# Exploring a minibinder for an RND efflux transporter

The target is an efflux RND transporter permease subunit from Gammaproteobacteria, possibly a single domain of it.

Target sequence: YQTIAQPTVTIDATYPGASAETVENTVTQIIEQQMNGLDGLRYISSNSAGNGQASIQLNFELGVDPDIAQVLVQNKLQSATALLPEDVQRQGVTVY

Starting binder: DYQHYYPSATELKRMSAQVLGYDVPDDIIAELAAVMRAISDPNRQPTDREVRRQIREFFRRRQ

Computed backbone of the complex, before any changes:
Amino acid sequence: YQTIAQPTVTIDATYPGASAETVENTVTQIIEQQMNGLDGLRYISSNSAGNGQASIQLNFELGVDPDIAQVLVQNKLQSATALLPEDVQRQGVTVY
Amino acid sequence: DYQHYYPSATELKRMSAQVLGYDVPDDIIAELAAVMRAISDPNRQPTDREVRRQIREFFRRRQ
């Protein structure tokens, strides 16, 4: 028997020169709020670091197609990106 | 660093309906999600039992 792992989608963003608190308030929390209603989304984990990096991990229900989960995240991220600081938008936001 | 690990609003709406027996309005779910984020233990995923306990406590305080 093979067990299908829960799909996980990770969003990485960088705010150059920002403190951990600034990253938390202007990047991480904003992205989390935009993702927080996605179908099949069960848990969210996140980290806002003093080197300007934000990381958000989105954990979906077992049985959700990983490719569909990534598409859902990328579609929602398009609208979330406009809410982010311009410096973050220039660095780019990656999904994997 | 600021770290969080918490149930999504989607999950909280589902679990709150199970715990309370009625569908909770989305604005109250958003308040609950903010609380769950603030109190989260970043080193472990909370169990369903722990989340249900926090839901009951949240609504007890709103009496």
């Amino acid at each position: 028997y093979q067990t299908i792992a829960q799909p996980t989608v990770t969003i990485d963003a960088t705010y150059p020169g920002a403190s951990a608190e600034t990253v938390e308030n202007t990047v991480t929390q904003i992205i989390e709020q935009q993702m927080n209603g996605l179908d099949g989304l069960r848990y969210i984990s996140s980290n806002s670091a003093g080197n300007g990096q934000a990381s958000i991990q989105l954990n979906f229900e077992l049985g959700v197609d990983p490719d569909i989960a990534q598409v859902l995240v990328q579609n929602k991220l398009q609208s979330a990106t406009a809410l982010l600081p311009e410096d973050v938008q220039r660095q780019g936001v990656t999904v994997y | 660093d600021y770290q969080h690990y918490y149930p999504s609003a989607t999950e909280l709406k589902r679990m709150s309906a199970q715990v309370l027996g009625y569908d909770v309005p989305d604005d109250i779910i958003a308040e609950l999600a903010a609380v769950m984020r603030a109190i989260s233990d970043p080193n472990r995923q909370p169990t369903d039992r722990e989340v249900r306990r926090q839901i009951r406590e949240f609504f007890r305080r709103r009496q």

The site centres on a target strand running from R42 to A49, which pairs with the binder's strand through backbone hydrogen bonds. Target Y43 offers an aromatic surface, while a neighbouring helical stretch presents E24, E32 and N36. Below, target residues are labelled as such, and all others belong to the binder.

Every structure and outcome here is computed rather than measured. Each candidate is made from and compared with the working design, the best so far.

## 1. T10Y

What does a large aromatic residue in the first helix do?

Result: Predicted binding is essentially unchanged, and T10 stays. Threonine hydrogen-bonds to the backbone of target L38. Tyrosine instead lies against target G37, D39 and G40 and makes a backbone hydrogen bond with target N36, apparently an even trade.

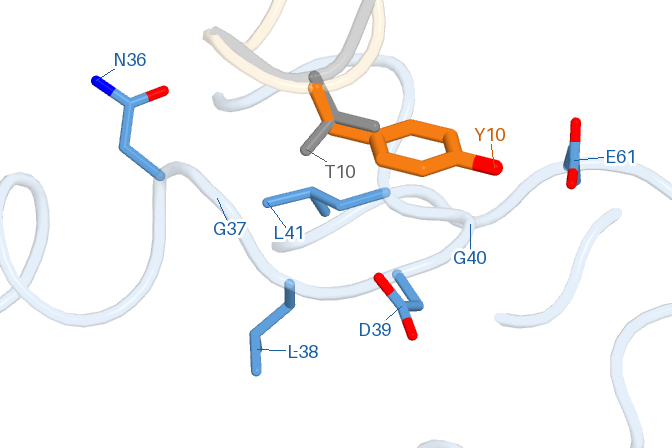
T10Y, with the old side chain gray, the new one orange, and target residues including N36, L38 and D39 blue. Throughout, dashed lines are the polar contacts of just the one model drawn; the text goes by what most predictions agree on, which may be fewer bonds.

## 2. V51I

Does an extra carbon in the third helix matter?

Result: The candidate is expected to bind about as well, so V51 remains. Valine only grazes target Y43, whereas isoleucine rests against it, but the fuller contact brings no evident gain.

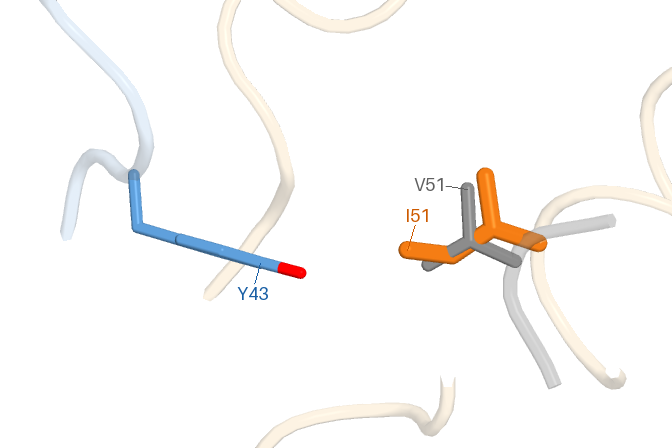
V51I beside target Y43.

## 3. Q3E

What follows from making this strand residue acidic?

Result: Predicted binding holds level, and Q3 is retained. Glutamate keeps glutamine's contact with target N47 but loses the hydrogen bond, suggesting that this bond contributes little.

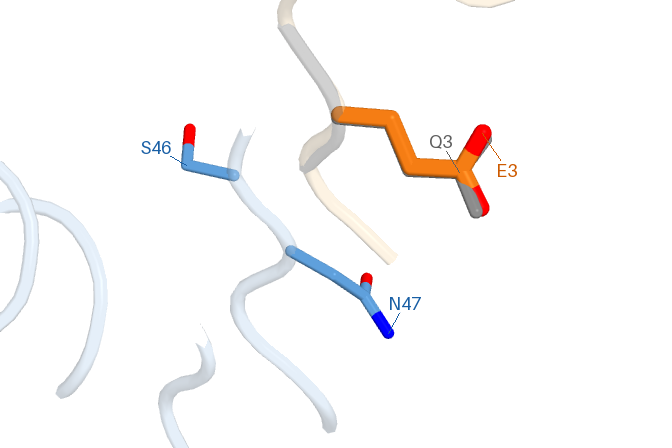
Q3E with target S46 and N47.

## 4. D1Q/Y6W/S8I/R37L

How do joint replacements at the N-terminus, in the strand, in the following loop and in the second helix fare?

Result: They are predicted to diminish binding sharply and are discarded. In the working design, D1 touches target A49, Y6 hydrogen-bonds to target E32, S8 bonds to the backbone of target L41 and R42, and R37 forms salt bridges with target E24 and E32. The candidate cannot be placed reliably. Removing so much polar pairing may be responsible, but no replacement can be singled out.

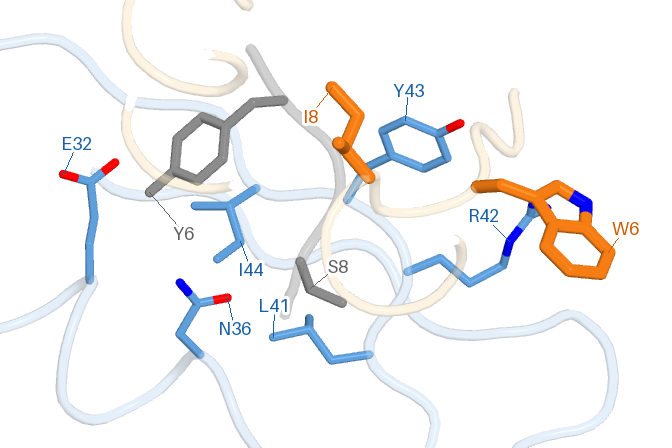
Y6W and S8I laid onto the earlier design's pose, with target E32, L41, R42 and I44.

## 5. D1Q

What does the N-terminal replacement do alone?

Result: It is predicted to boost binding and enters the working design. Aspartate rests on target A49, while glutamine only brushes target A20, N47, S48 and A49, and Q3 loses its hydrogen bond to target N47. These contacts do not explain the gain, though removing negative charge near target E21 and E24 might.

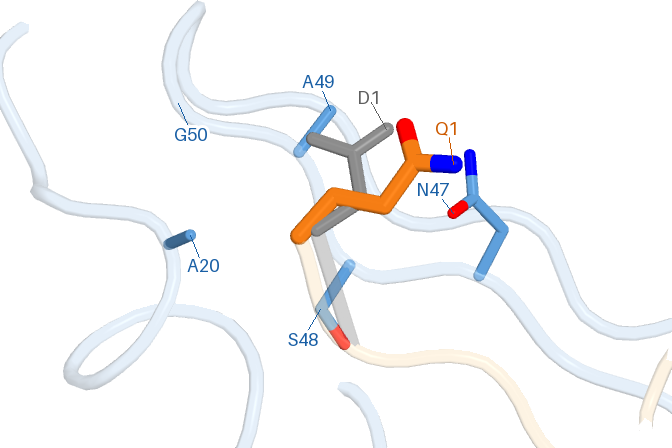
D1Q with target A20, N47, S48 and A49.

## 6. T10Y

How does the first-helix tyrosine fare with Q1 present?

Result: Expected binding is much the same, and threonine stays. Its hydrogen bonds to the backbone of target G37 and L38 give way to a backbone bond with target N36 and contact with target G37, D39 and G40.

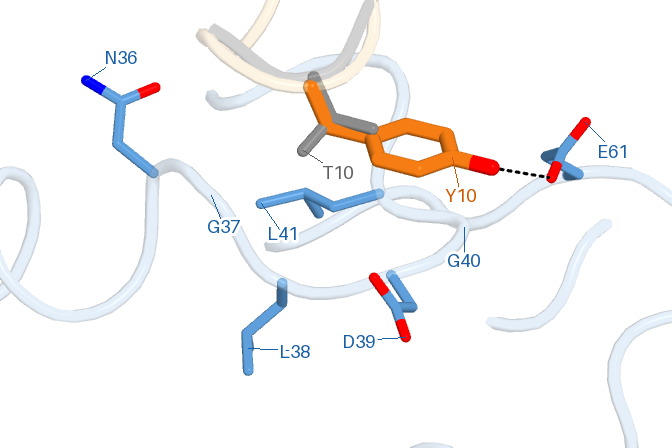
T10Y with the target segment from N36 to L41.

## 7. P7L

What happens when leucine ends the strand?

Result: This is a poorer predicted binder, so P7 is kept. Either residue contacts target Y43, but with leucine, P46 loses its contact with that ring and E11 comes near the like-charged target E61. S8 gains contact with target R42. Proline's rigidity may help position the surrounding interface.

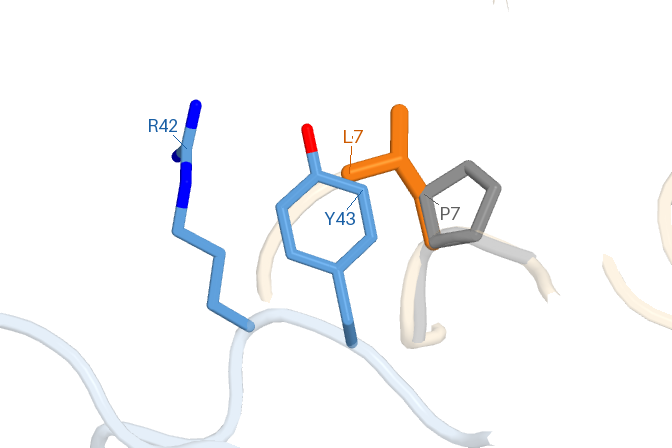
P7L beside target R42 and Y43.

## 8. A33T

What does a branched, polar side chain do in the second helix?

Result: The candidate is expected to be a stronger binder, and T33 joins Q1 in the working design. Alanine and threonine both make only glancing contact with target N36, leaving the gain unexplained.

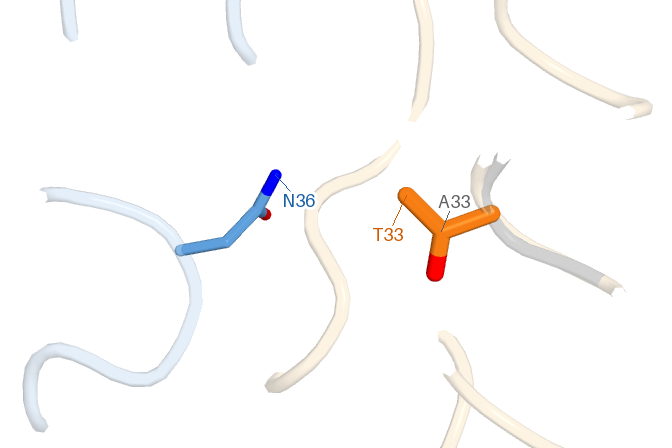
A33T beside target N36.

## 9. Q45D

How does aspartate fare in the loop before the third helix?

Result: It is predicted to diminish binding and is dropped. Glutamine lies against target Y43, while the shorter aspartate finds no lasting partner. The cost may come from placing a negative charge here, rather than simply from losing the contact.

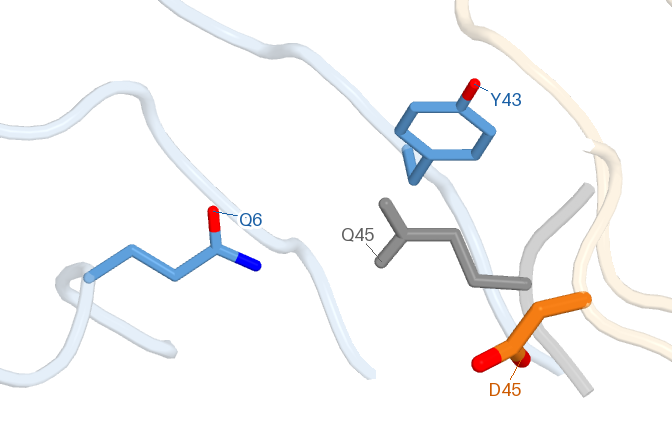
Q45D with target Q6 and Y43.

## 10. A9N/R14M/Q45F/D48H

What comes of changing the first helix, the third helix and its preceding loop together?

Result: The candidate is a far poorer predicted binder and is set aside. N9 adds a hydrogen bond to target N36, F45 keeps contact with target Y43, and M14 removes a positive charge near target R42. However, H48 gives up the salt bridge to that arginine, S8 loses contact with target I44, and T10 loses its bonds to target G37 and L38. The losses plausibly dominate, though their individual costs are unknown.

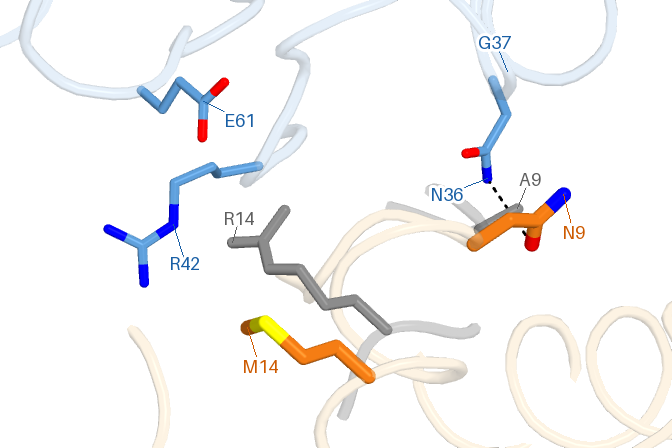
A9N and R14M with target N36, G37, R42 and E61.

## 11. S8A

What does removing a hydroxyl just after the strand do?

Result: A weaker binder is expected, so S8 stays. Alanine preserves backbone pairing with target R42 but cannot make serine's side-chain bonds to the backbone of target L41 and R42. A9 also sits less closely on target N36, and T10 switches its bonding from target G37 and L38 to target L41. The cost may therefore depend partly on these neighbours.

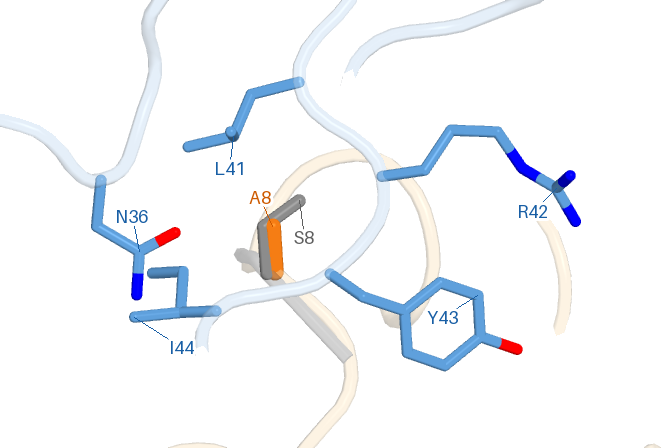
S8A with target N36, L41, R42 and I44.

## 12. T10Y

What does the first-helix tyrosine do alongside both Q1 and T33?

Result: It makes little difference to predicted binding and is not adopted. Tyrosine covers target G37 through G40 and hydrogen-bonds to target E61, while both it and A9 make backbone bonds with target N36. These gains seem only to offset threonine's lost bonds to the target backbone.

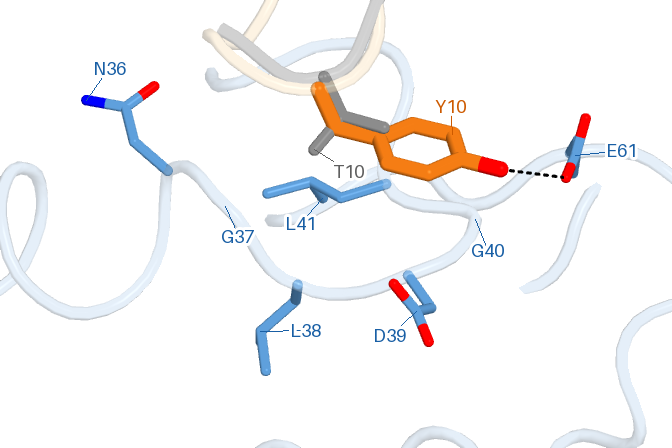
T10Y with target N36, G37, D39, G40 and E61.

## 13. Q45H

How does histidine fare in the loop before the third helix?

Result: This is a comparable predicted binder, and Q45 remains. Both position 45 and P46 lose contact with target Y43, so those contacts appear dispensable. That points to something particular to aspartate, perhaps its charge, in candidate 9.

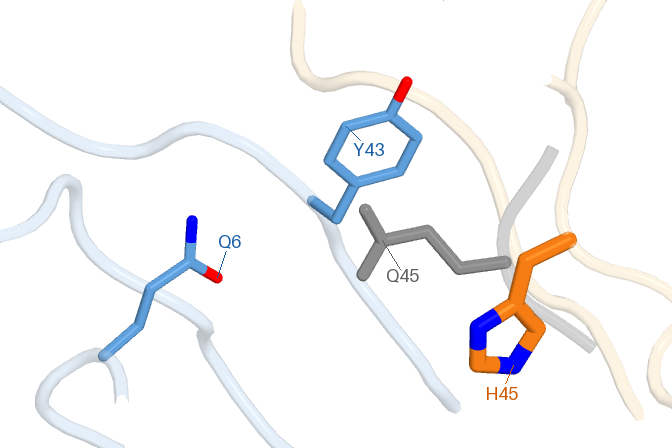
Q45H with target Q6 and Y43.

## 14. Q1E

What if the N-terminal glutamine becomes an acid of similar size?

Result: The replacement is predicted to diminish binding, and Q1 stays. Glutamate keeps the hydrogen bond to target N47 and adds close contact with it. Since aspartate and glutamate both trail glutamine here, negative charge is a likelier cause than length.

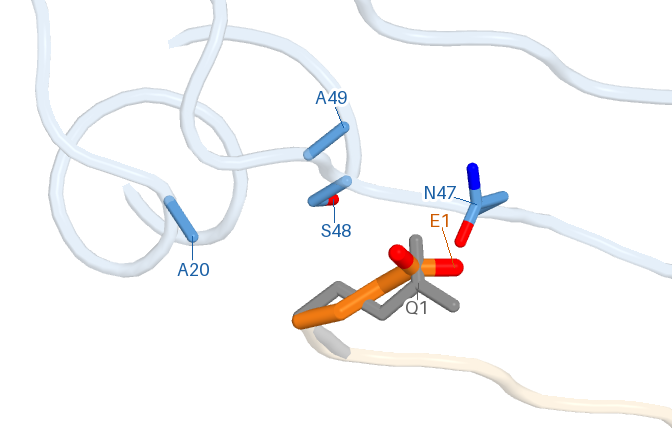
Q1E with target A20, N47, S48 and A49.

## 15. S8A/T10Y/I39S/E57A

How do two familiar replacements behave when joined by others in the second and third helices?

Result: Together they give a better predicted binder, which becomes the working design. A8 lacks serine's side-chain bonds but still sits against target L41 and I44. Y10 trades threonine's bonds for contact with target D39, G40, L41 and E61, hydrogen-bonding to the last, and E11 gains contact with target Y43.

Positions 39 and 57 have no persistent target contact before or after. Alanine may be better tolerated beside Y10, or the other replacements may act through the fold, but the credit cannot be divided.

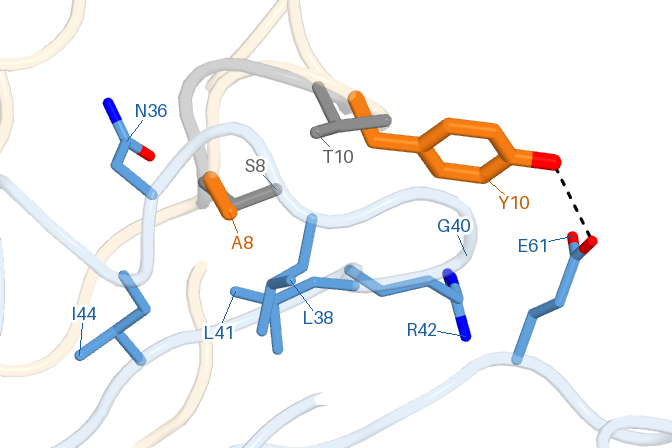
S8A and T10Y with target G40, L41, R42, I44 and E61.

## 16. P7F

What happens when an aromatic ring ends the strand?

Result: A much weaker binder is expected, and proline stays. P7 rests on target Y43, whereas the phenylalanine candidate has no dependable placement. As with leucine, added bulk or lost rigidity may disturb the junction of strand and helix.

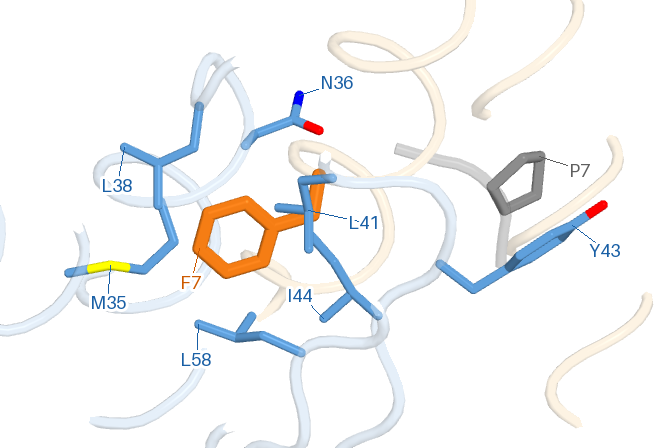
P7F laid onto the earlier design's pose, with target L41, Y43 and I44.

## 17. Y6S/E11Q/R37T/Q45I

What follows from changing the strand, the first two helices and the loop before the third?

Result: The combination is predicted to diminish binding greatly and is rejected. It removes the Y6 ring that meets target E32 and I44, the E11 charge that pairs with target R42, and the R37 charge that pairs with target E24 and E32. It also replaces Q45 beside target Y43. The modelled complex is too uncertain to show new contacts, so lost charge pairing is only a plausible cause.

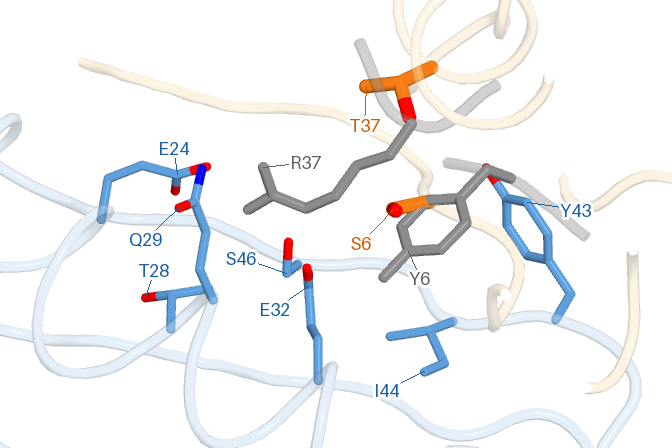
Y6S and R37T with target E24, Q29, E32 and I44.

## The resulting design

The best design overall is candidate 15: QYQHYYPAAYELKRMSAQVLGYDVPDDIIAELTAVMRASSDPNRQPTDREVRRQIRAFFRRRQ

It carries D1Q/S8A/T10Y/A33T/I39S/E57A and is a far better predicted binder than the start, with a confidently modelled interface.

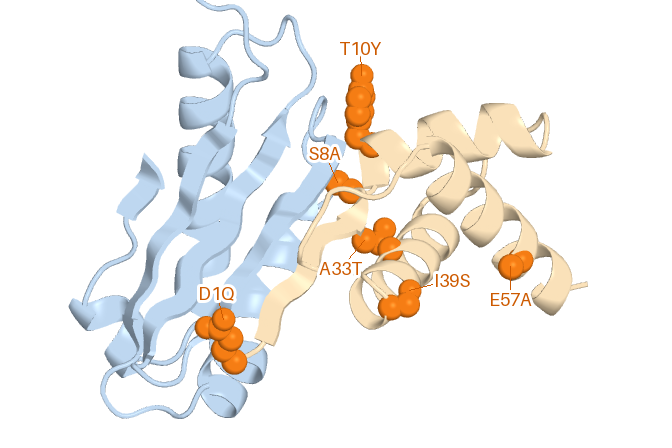
The whole final complex, with the target pale blue, the binder pale orange and side chains that differ from the start as orange spheres.

## What this target wants

The predictions favor a strand whose backbone, at Y2, H4, Y6 and the adjoining position 8, pairs with target S48, S46, I44 and R42. They favor neutral glutamine at position 1, proline at 7 against target Y43, and threonine at 33 for reasons that remain unclear. Position 8 stays small, with alanine succeeding only in the combination containing Y10.

The favored designs also keep complementary polar groups: H4 and Y6 hydrogen-bond to target E24 and E32 respectively, positive R37 bridges both acids, and negative E11 meets target R42. None of these is tested alone.

The predictions argue against acids at positions 1 and 45, bulky residues at 7, and removing several polar partners at once. Extra contact by itself, as at positions 10 and 51, need not improve predicted binding.